Biochemist: What surface of the target does this binder cover?

Structural biologist: A hydrophobic patch between helices, bordered by charged loops, on an apple protein, the transcription factor TFIIB cyclin-like domain-containing protein. The binder is a nanobody. All structures and binding outcomes here are computed, not measured.

Biochemist: These are the sequences, numbered sequentially rather than by an antibody scheme.

Target: MVKVLKEELELGSKATDAGDLWRRYCSNLGMNSIQDRRAVEETLKNLVKLDIRRSPTSVVAAVLYMIVKLASNGKTVEDVQQETGAAVGTIKSTYKEIYLYSSTIIPNWYCKYLEDLKKLNSH

Starting nanobody: QVQLVESGGGLVQAGDSLTLSCAASGRTSSISRMGWFRQHPGKEREFVASISWWVDVTYYADSVKGRFTISRDDVKNMVYLQMNSLKPEDTAVYYCAASEWFTARLGPEDFDYWGQGTQVTVSS

Folding the sequences together gives this model.
């Protein structure tokens, strides 16, 4: 009873619902920079232009998994499962599908940003 | 699983504006996108506009670009179609539709849930 009411109130009380949810996932997965969050958003925008035929939860989880791998921040597919609720098998199969489009969906500026960060950290 | 209810249809004059509303209820977390289709008398349903639920990506049929604007209110689970500069050719039954899939396809077969439709009549 209380759990169901709380879930309904959280959905009704937020300034956004689906958009706010992926931003919360980003924070909990260590994507605190505006660049990481922009990369997730732009990748999702590029994906909605494709025919993926997967649930939105699966696609968001797979994108988060893709970005944590690029950023090398130590998060695992199990961490993505814990945050999103998507099963590991679903995350991996959806990731495999969207990986075929990675050069199209991931913003070029983000790859350059990560290279510049690694260059700074090498000092 | 998802129920859609349209409102806001009616009879207007050419050049007028009208706003259609669609309320979504049920398992709305499964929605990937929502949109509007219309059906002219004796014709098949045709795409009008769509909006992605998780990001702000919109699509419009060429016949309505610049005149119609689709928008959403995430808090109320509402989608709106603002129709400006209405023409007699816009006379149709307008249907709200929703899809669970991350897809760019815009055919009626690519949407999973449908409202009952609301009549829009534009007199000359």
């Amino acid at each position: 009873m209380v759990k169901v009411l709380k879930e309904e109130l959280e959905l009704g009380s937020k300034a956004t619902d689906a958009g706010d949810l992926w931003r919360r996932y980003c924070s909990n997965l260590g994507m605190n920079s505006i660049q990481d969050r922009r990369a997730v958003e732009e990748t999702l925008k590029n994906l909605v232009k494709l025919d993926i035929r997967r649930s939105p939860t699966s696609v968001v989880a797979a994108v988060l998994y893709m970005i944590v791998k690029l950023a090398s921040n130590g998060k695992t597919v199990e961490d993505v499962q814990q945050e999103t609720g998507a099963a590991v098998g679903t995350i991996k199969s959806t990731y495999k599908e969207i990986y075929l489009y990675s050069s199209t969906i991931i913003p070029n500026w983000y790859c350059k940003y990560l290279e510049d960060l690694k260059k700074l950290n090498s000092h | 699983q998802v129920q859609l209810v349209e409102s806001g249809g009616g009879l207007v004059q050419a050049g007028d504006s009208l706003t259609l509303s669609c309320a979504a209820s049920g398992r709305t977390s499964s929605i990937s996108r929502m949109g509007w289709f219309r059906q002219h008398p004796g014709k098949e349903r045709e795409f009008v506009a769509s909006i992605s639920w998780w990001v702000d990506v919109t699509y419009y049929a060429d016949s309505v670009k610049g005149r119609f604007t689709i928008s959403r209110d995430d808090v109320k689970n509402m989608v709106y179609l603002q129709m400006n500069s209405l023409k007699p050719e816009d006379t149709a039954v307008y249907y709200c539709a929703a899809s669970e899939w991350f897809t760019a396809r815009l055919g009626p077969e690519d949407f999973d849930y449908w409202g009952q439709g609301t009549q829009v009549t534009v007199s000359s």

How do they meet?

Structural biologist: The binder's CDR2 residues Trp54, Val55 and Val57 cover the target's Ala18, Leu21, Leu44, Val48 and Val60. In CDR3, Phe102 lies against target Leu47, Val48, Pro56 and Val59, while Arg105 forms a salt bridge with target Asp51.

Biochemist: What does Val55→Asn + Glu100→Trp + Thr103→Tyr do to the binder?

Structural biologist: Predicted affinity decreases sharply, and no reliable pose emerges. Originally, Val55 rests on target Leu44, Lys45 and Val48, Glu100 grazes the target, and Thr103 hydrogen-bonds to its Asp51. Polarity at a hydrophobic contact or added bulk could be responsible.

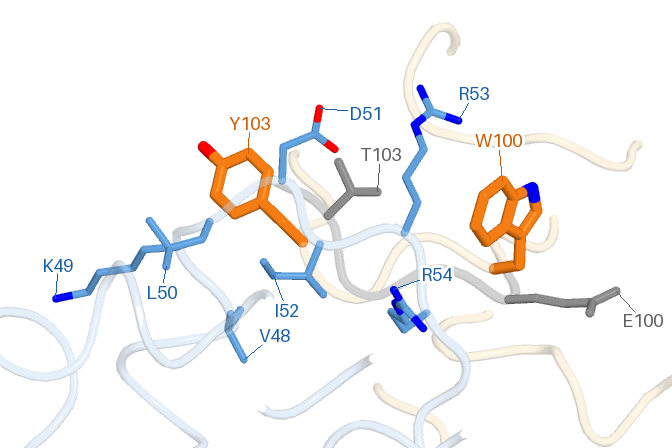
Thr103→Tyr and Glu100→Trp near target Val48 through Arg54, with old side chains gray, new ones orange and target residues blue. Throughout, dashed lines are the polar contacts of just the one model drawn; the text goes by what most predictions agree on, which may be fewer bonds.

Biochemist: And Val55→Ile + Asp56→Asn + Trp101→Leu?

Structural biologist: The calculation disfavors it. Ile55 adds a contact with target Trp22, and position 56 still only brushes target Lys45. But Leu101 keeps only Arg53 of the two target arginines that Trp101 covers, and binder Trp54 leaves target Ala18. Those losses may outweigh the gain.

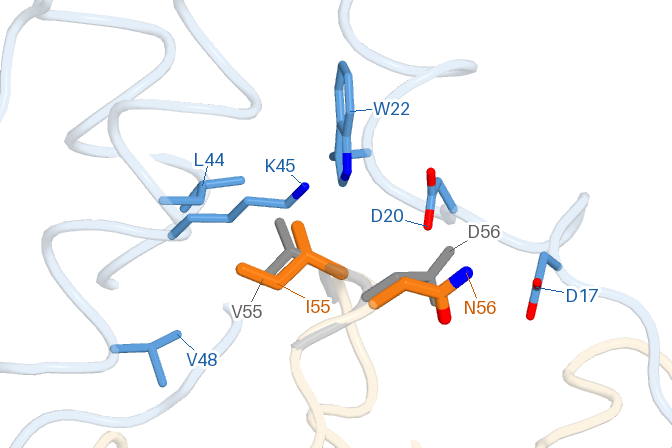
Val55→Ile and Asp56→Asn near target Trp22, Leu44, Lys45 and Val48, with the old binder laid onto the new pose.

Biochemist: What about Asp56→Lys + Phe102→Leu + Thr103→Arg?

Structural biologist: It is predicted to be very harmful, with no dependable pose. It removes the ring on the hydrophobic patch and Thr103's hydrogen bond, and adds positive charges near target Lys45 and Arg53. Any of these might contribute.

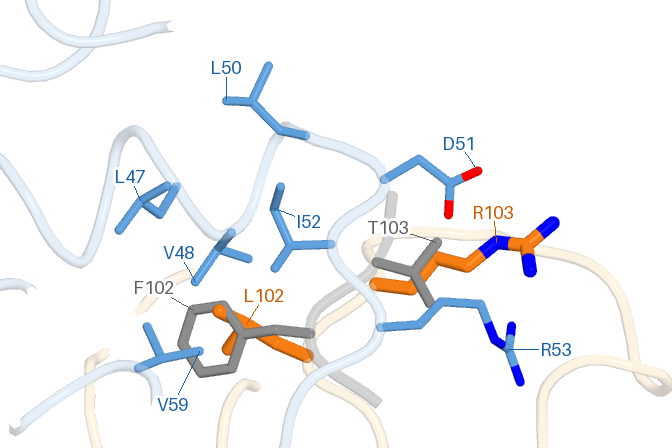
Phe102→Leu and Thr103→Arg near target Leu47, Val48, Asp51 and Val59.

Biochemist: How does Glu100→Leu + Phe102→Trp + Thr103→Gly fare?

Structural biologist: Predicted affinity increases greatly, making this the current lead. Trp102 reaches target Leu44 and Val60 beyond Phe102's footprint and hydrogen-bonds to the Leu44 backbone, which phenylalanine's ring cannot do. Leu100 remains peripheral, Gly103 gives up the bond to target Asp51, and Val55 loses target Val48. Tryptophan is the likeliest cause, though it isn't isolated.

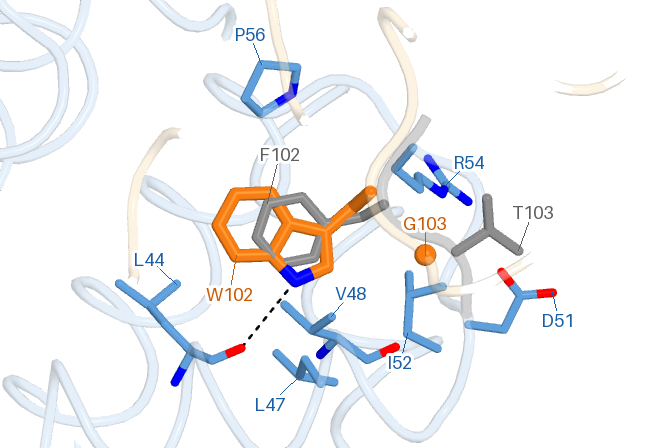
Phe102→Trp and Thr103→Gly near target Leu44, Leu47, Val48, Asp51 and Pro56.

Biochemist: From that lead, what happens with Val55→Thr + Val57→Trp + Ala104→Leu?

Structural biologist: The predicted effect is strongly negative, and the binder finds no convincing placement. In the lead, the valines lie along the target helix carrying Lys45, and Ala104's backbone bonds to target Asp51. Added polarity or bulk may spoil that fit.

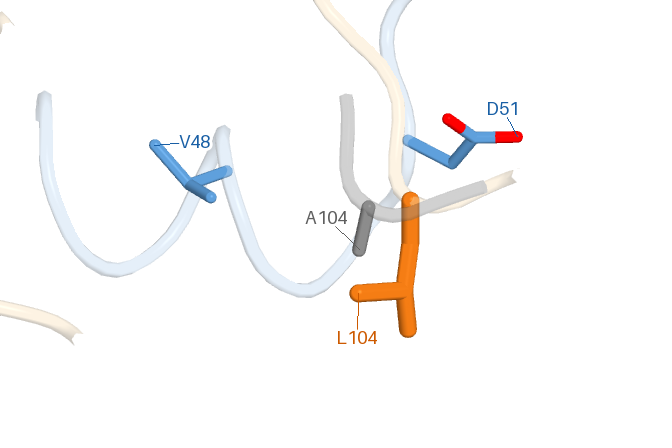
Ala104→Leu near target Val48 and Asp51, with the variant laid onto the earlier design's pose.

Biochemist: And Arg105→Lys alone?

Structural biologist: It is predicted to be harmless, with no real gain. Lysine keeps the salt bridge to target Asp51, shedding both the contact with target Arg53 and the nearby like charge. Either cation seems adequate, and the lead stays.

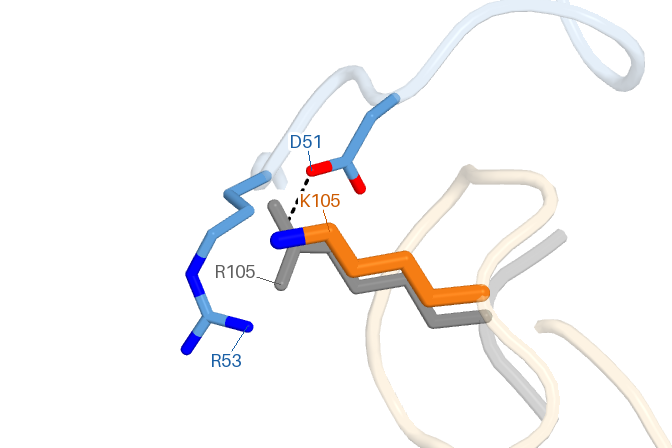
Arg105→Lys beside target Asp51 and Arg53.

Biochemist: What about Asp56→Asn by itself?

Structural biologist: Predicted affinity is essentially unchanged. Both side chains merely skim target Lys45, so the charge appears to matter little in this lead, which stands.

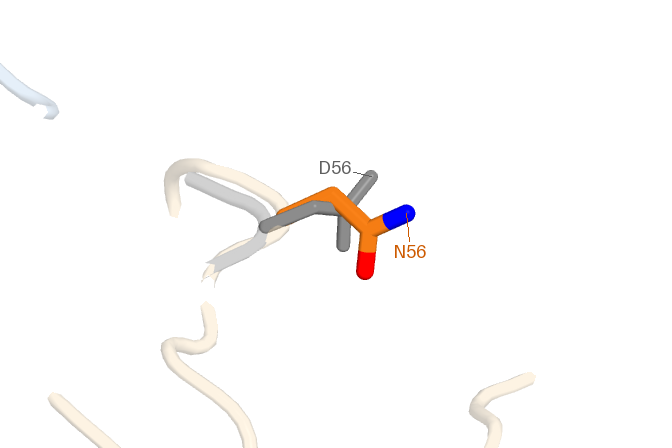
Asp56→Asn, with no target residue close enough to be drawn.

Biochemist: What comes of Ile31→Glu + Ser32→Ile + Arg105→Tyr?

Structural biologist: It is predicted to diminish binding severely. In the lead, CDR1's Ser32 and, faintly, Ile31 touch target Pro56, and Arg105 pairs with target Asp51. None of the replacements holds a stable contact, and Trp102 loses its bond to target Leu44, suggesting wider disruption.

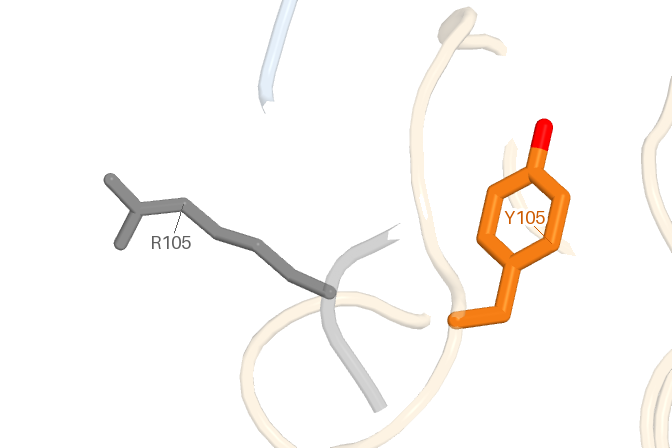
Arg105→Tyr, with the old binder laid onto the new pose and no target residue close enough to be drawn.

Biochemist: And Asp110→Glu, in CDR3?

Structural biologist: The predicted effect is neutral, so it isn't kept. Both acids form a salt bridge with target Arg53, whose flexibility probably accommodates either length.

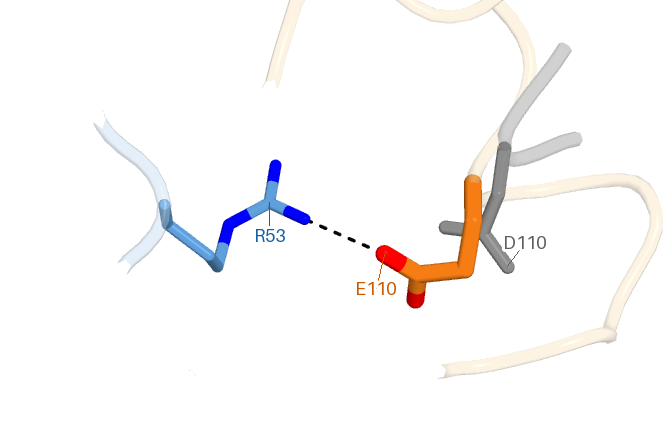
Asp110→Glu beside target Arg53.

Biochemist: What does Gly103→Asn do?

Structural biologist: The calculation is indifferent to it. Asparagine settles against target Asp51, which glycine hardly reaches, and binder Ser52 gains contact with target Val48. These additions bring no evident benefit, so glycine stays.

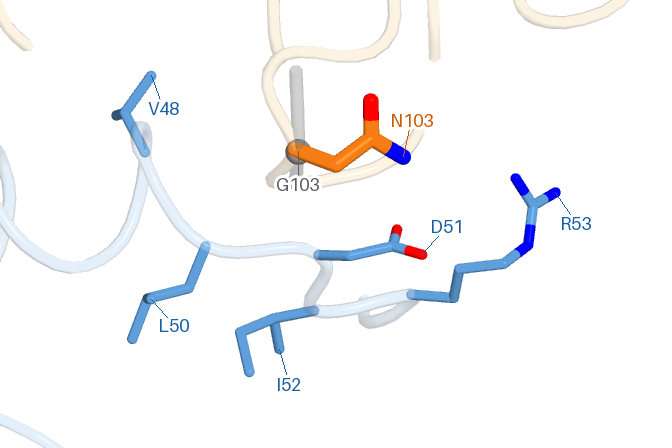
Gly103→Asn near target Val48, Asp51 and Arg53.

Biochemist: How about Val57→Thr + Leu100→Phe + Arg105→Phe?

Structural biologist: Predicted affinity decreases. Thr57 loses valine's contact with target Val48 and scarcely meets Lys45, while Phe100 stays peripheral. Phe105 still touches target Asp51 and Arg53 but cannot form a salt bridge. New backbone bonds to target Leu50 and Ile52 apparently fail to compensate.

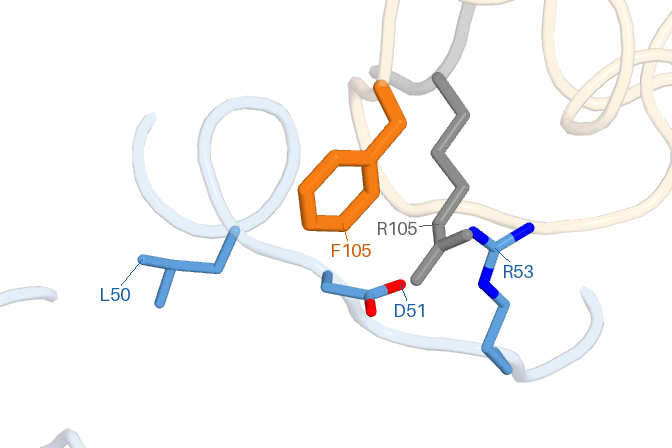
Arg105→Phe near target Leu50, Asp51 and Arg53.

Biochemist: And the single substitution Val57→Pro?

Structural biologist: The calculation strongly disfavors it. Valine lies against target Lys45 and Val48, whereas proline makes no lasting contact. Proline restricts the backbone and lacks an amide hydrogen, so it may also distort CDR2.

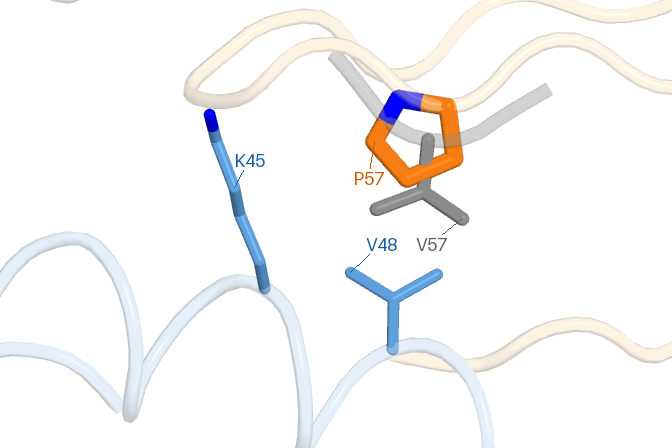
Val57→Pro beside target Lys45 and Val48.

Biochemist: What about Tyr59→Phe + Gly103→Leu + Ala104→Val?

Structural biologist: This variant is predicted to be harmful. Contacts grow between Phe59 and target Val48, Leu103 and target Asp51 and Arg53, and Val104 and target Lys49 and Asp51. However, Trp102 loses target Val60, and its hydrogen bond moves from the target's Leu44 backbone to Leu47. Bulkier neighbors may displace the tryptophan.

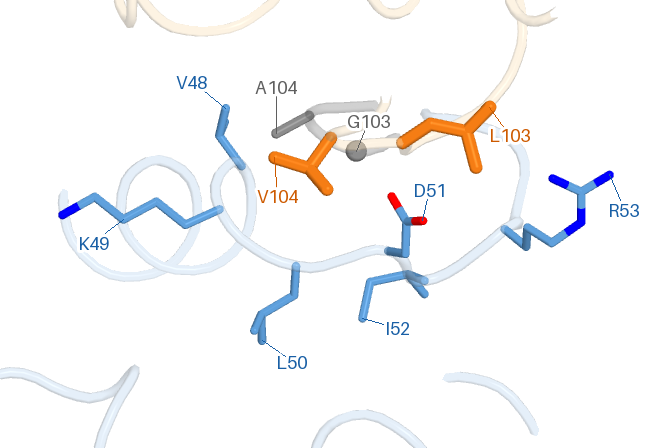
Ala104→Val and Gly103→Leu near target Val48 through Arg53.

Biochemist: What happens with Ser29→Leu, in CDR1?

Structural biologist: It is predicted to boost binding and becomes the current lead. Serine only grazes target Pro56, but leucine reaches target Ala18 and Leu21, plausibly burying more hydrophobic surface.

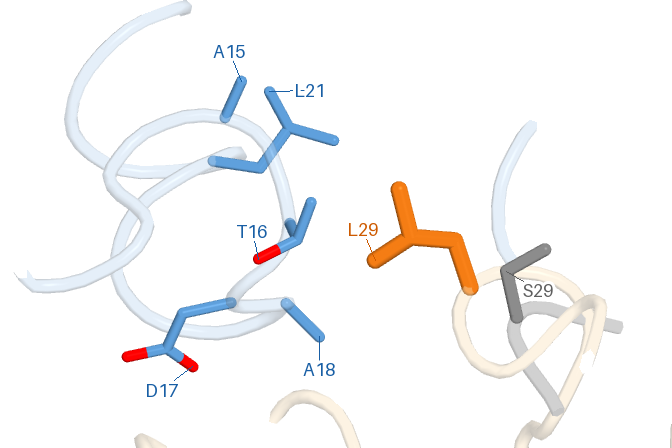
Ser29→Leu near target Ala15, Ala18 and Leu21.

Biochemist: On that background, how does Val57→Trp + Leu100→Val + Ala104→Trp do?

Structural biologist: The predicted effect is negative. Trp57 keeps target Val48 but loses Lys45, and Val100 remains marginal. Trp104 meets target Lys49 and Leu50, its backbone bonding to Val48 instead of Asp51. Meanwhile, binder Trp54 loses target Leu21 and Trp102 loses target Val60, so bulk at the rim may loosen the center.

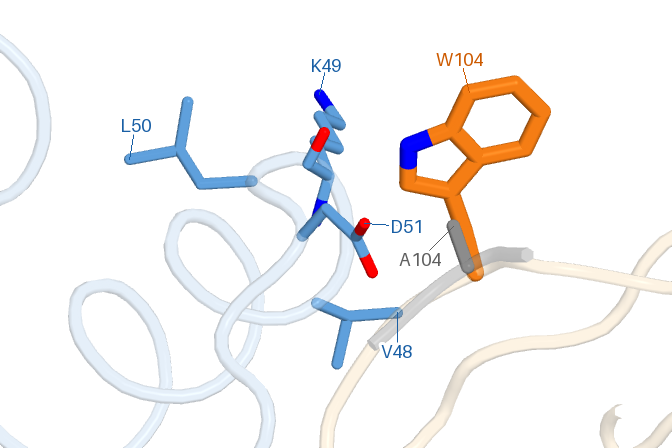
Ala104→Trp near target Val48, Lys49, Leu50 and Asp51.

Biochemist: And Ser52→Gly, in CDR2?

Structural biologist: It is predicted to be helpful and gives a new lead. Serine's faint contact with target Val48 disappears, and Arg105 no longer rests against target Asp51. Binder Asp56 gains a salt bridge with target Lys45, though it also nears the like-charged Glu41. Glycine may let CDR2 settle differently, so the benefit is probably indirect.

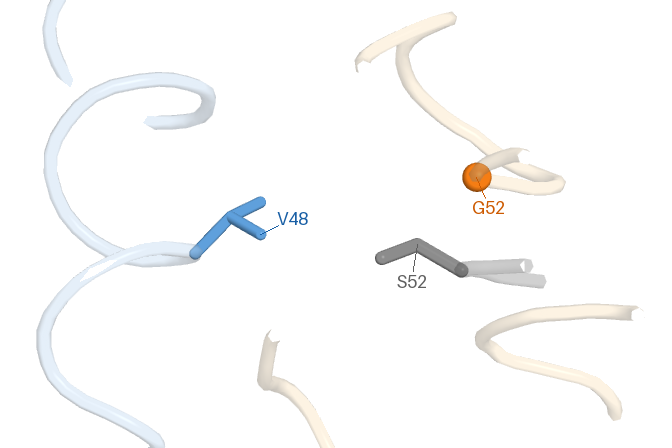
Ser52→Gly near target Val48.

Biochemist: What does Ser30→Thr do?

Structural biologist: Predicted affinity hardly moves, and the lead stays. Either residue just brushes target Pro56, leaving the extra methyl group little to do.

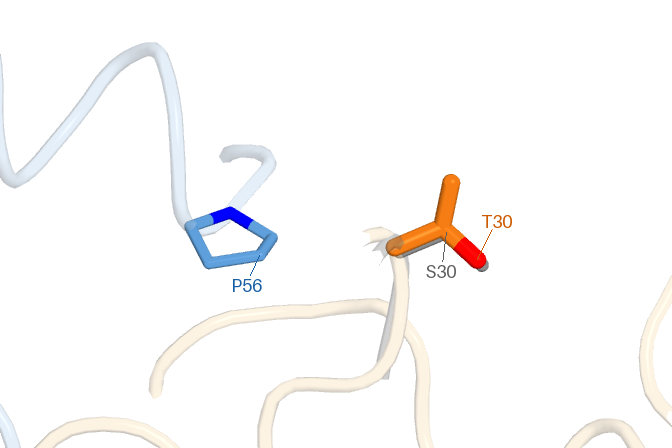
Ser30→Thr near target Pro56.

Biochemist: Which design comes out best overall?

Structural biologist: The one carrying Ser29→Leu + Ser52→Gly + Glu100→Leu + Phe102→Trp + Thr103→Gly. Its predicted binding is far better than the starting nanobody's, and its interface is modelled with confidence.

Final nanobody: QVQLVESGGGLVQAGDSLTLSCAASGRTLSISRMGWFRQHPGKEREFVASIGWWVDVTYYADSVKGRFTISRDDVKNMVYLQMNSLKPEDTAVYYCAASLWWGARLGPEDFDYWGQGTQVTVSS

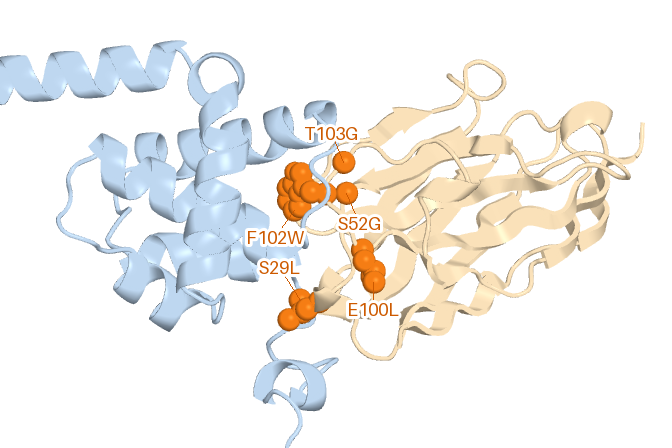
The whole final complex, with the target pale blue, the binder pale orange and side chains that differ from the start as orange spheres.

Biochemist: So what does this target want from a binder?

Structural biologist: The predictions favor a well-filled hydrophobic patch. The binder's Trp102 covers target Leu44, Leu47, Val48, Pro56, Val59 and Val60 while bonding to the Leu44 backbone, and Trp54 covers target Ala18, Leu21 and Trp22. Leucine at binder position 29 extends that coverage. Compact valines at binder positions 55 and 57 suit the helix carrying Lys45, and glycine is favored over serine at 52.

At the charged border, the best design sets Trp101 against target Arg53 and Arg54, and Asp56 against target Lys45. Earlier leads tolerate Asn56, either cation at binder position 105 and either acid at 110.

The clearest thing to avoid is proline at binder position 57. Variants with bulky residues at 103 or 104, or aromatics at 105, are also disfavored, although those substitutions always come with others. Above all, the predictions argue against adding rim contacts at the expense of the central tryptophans.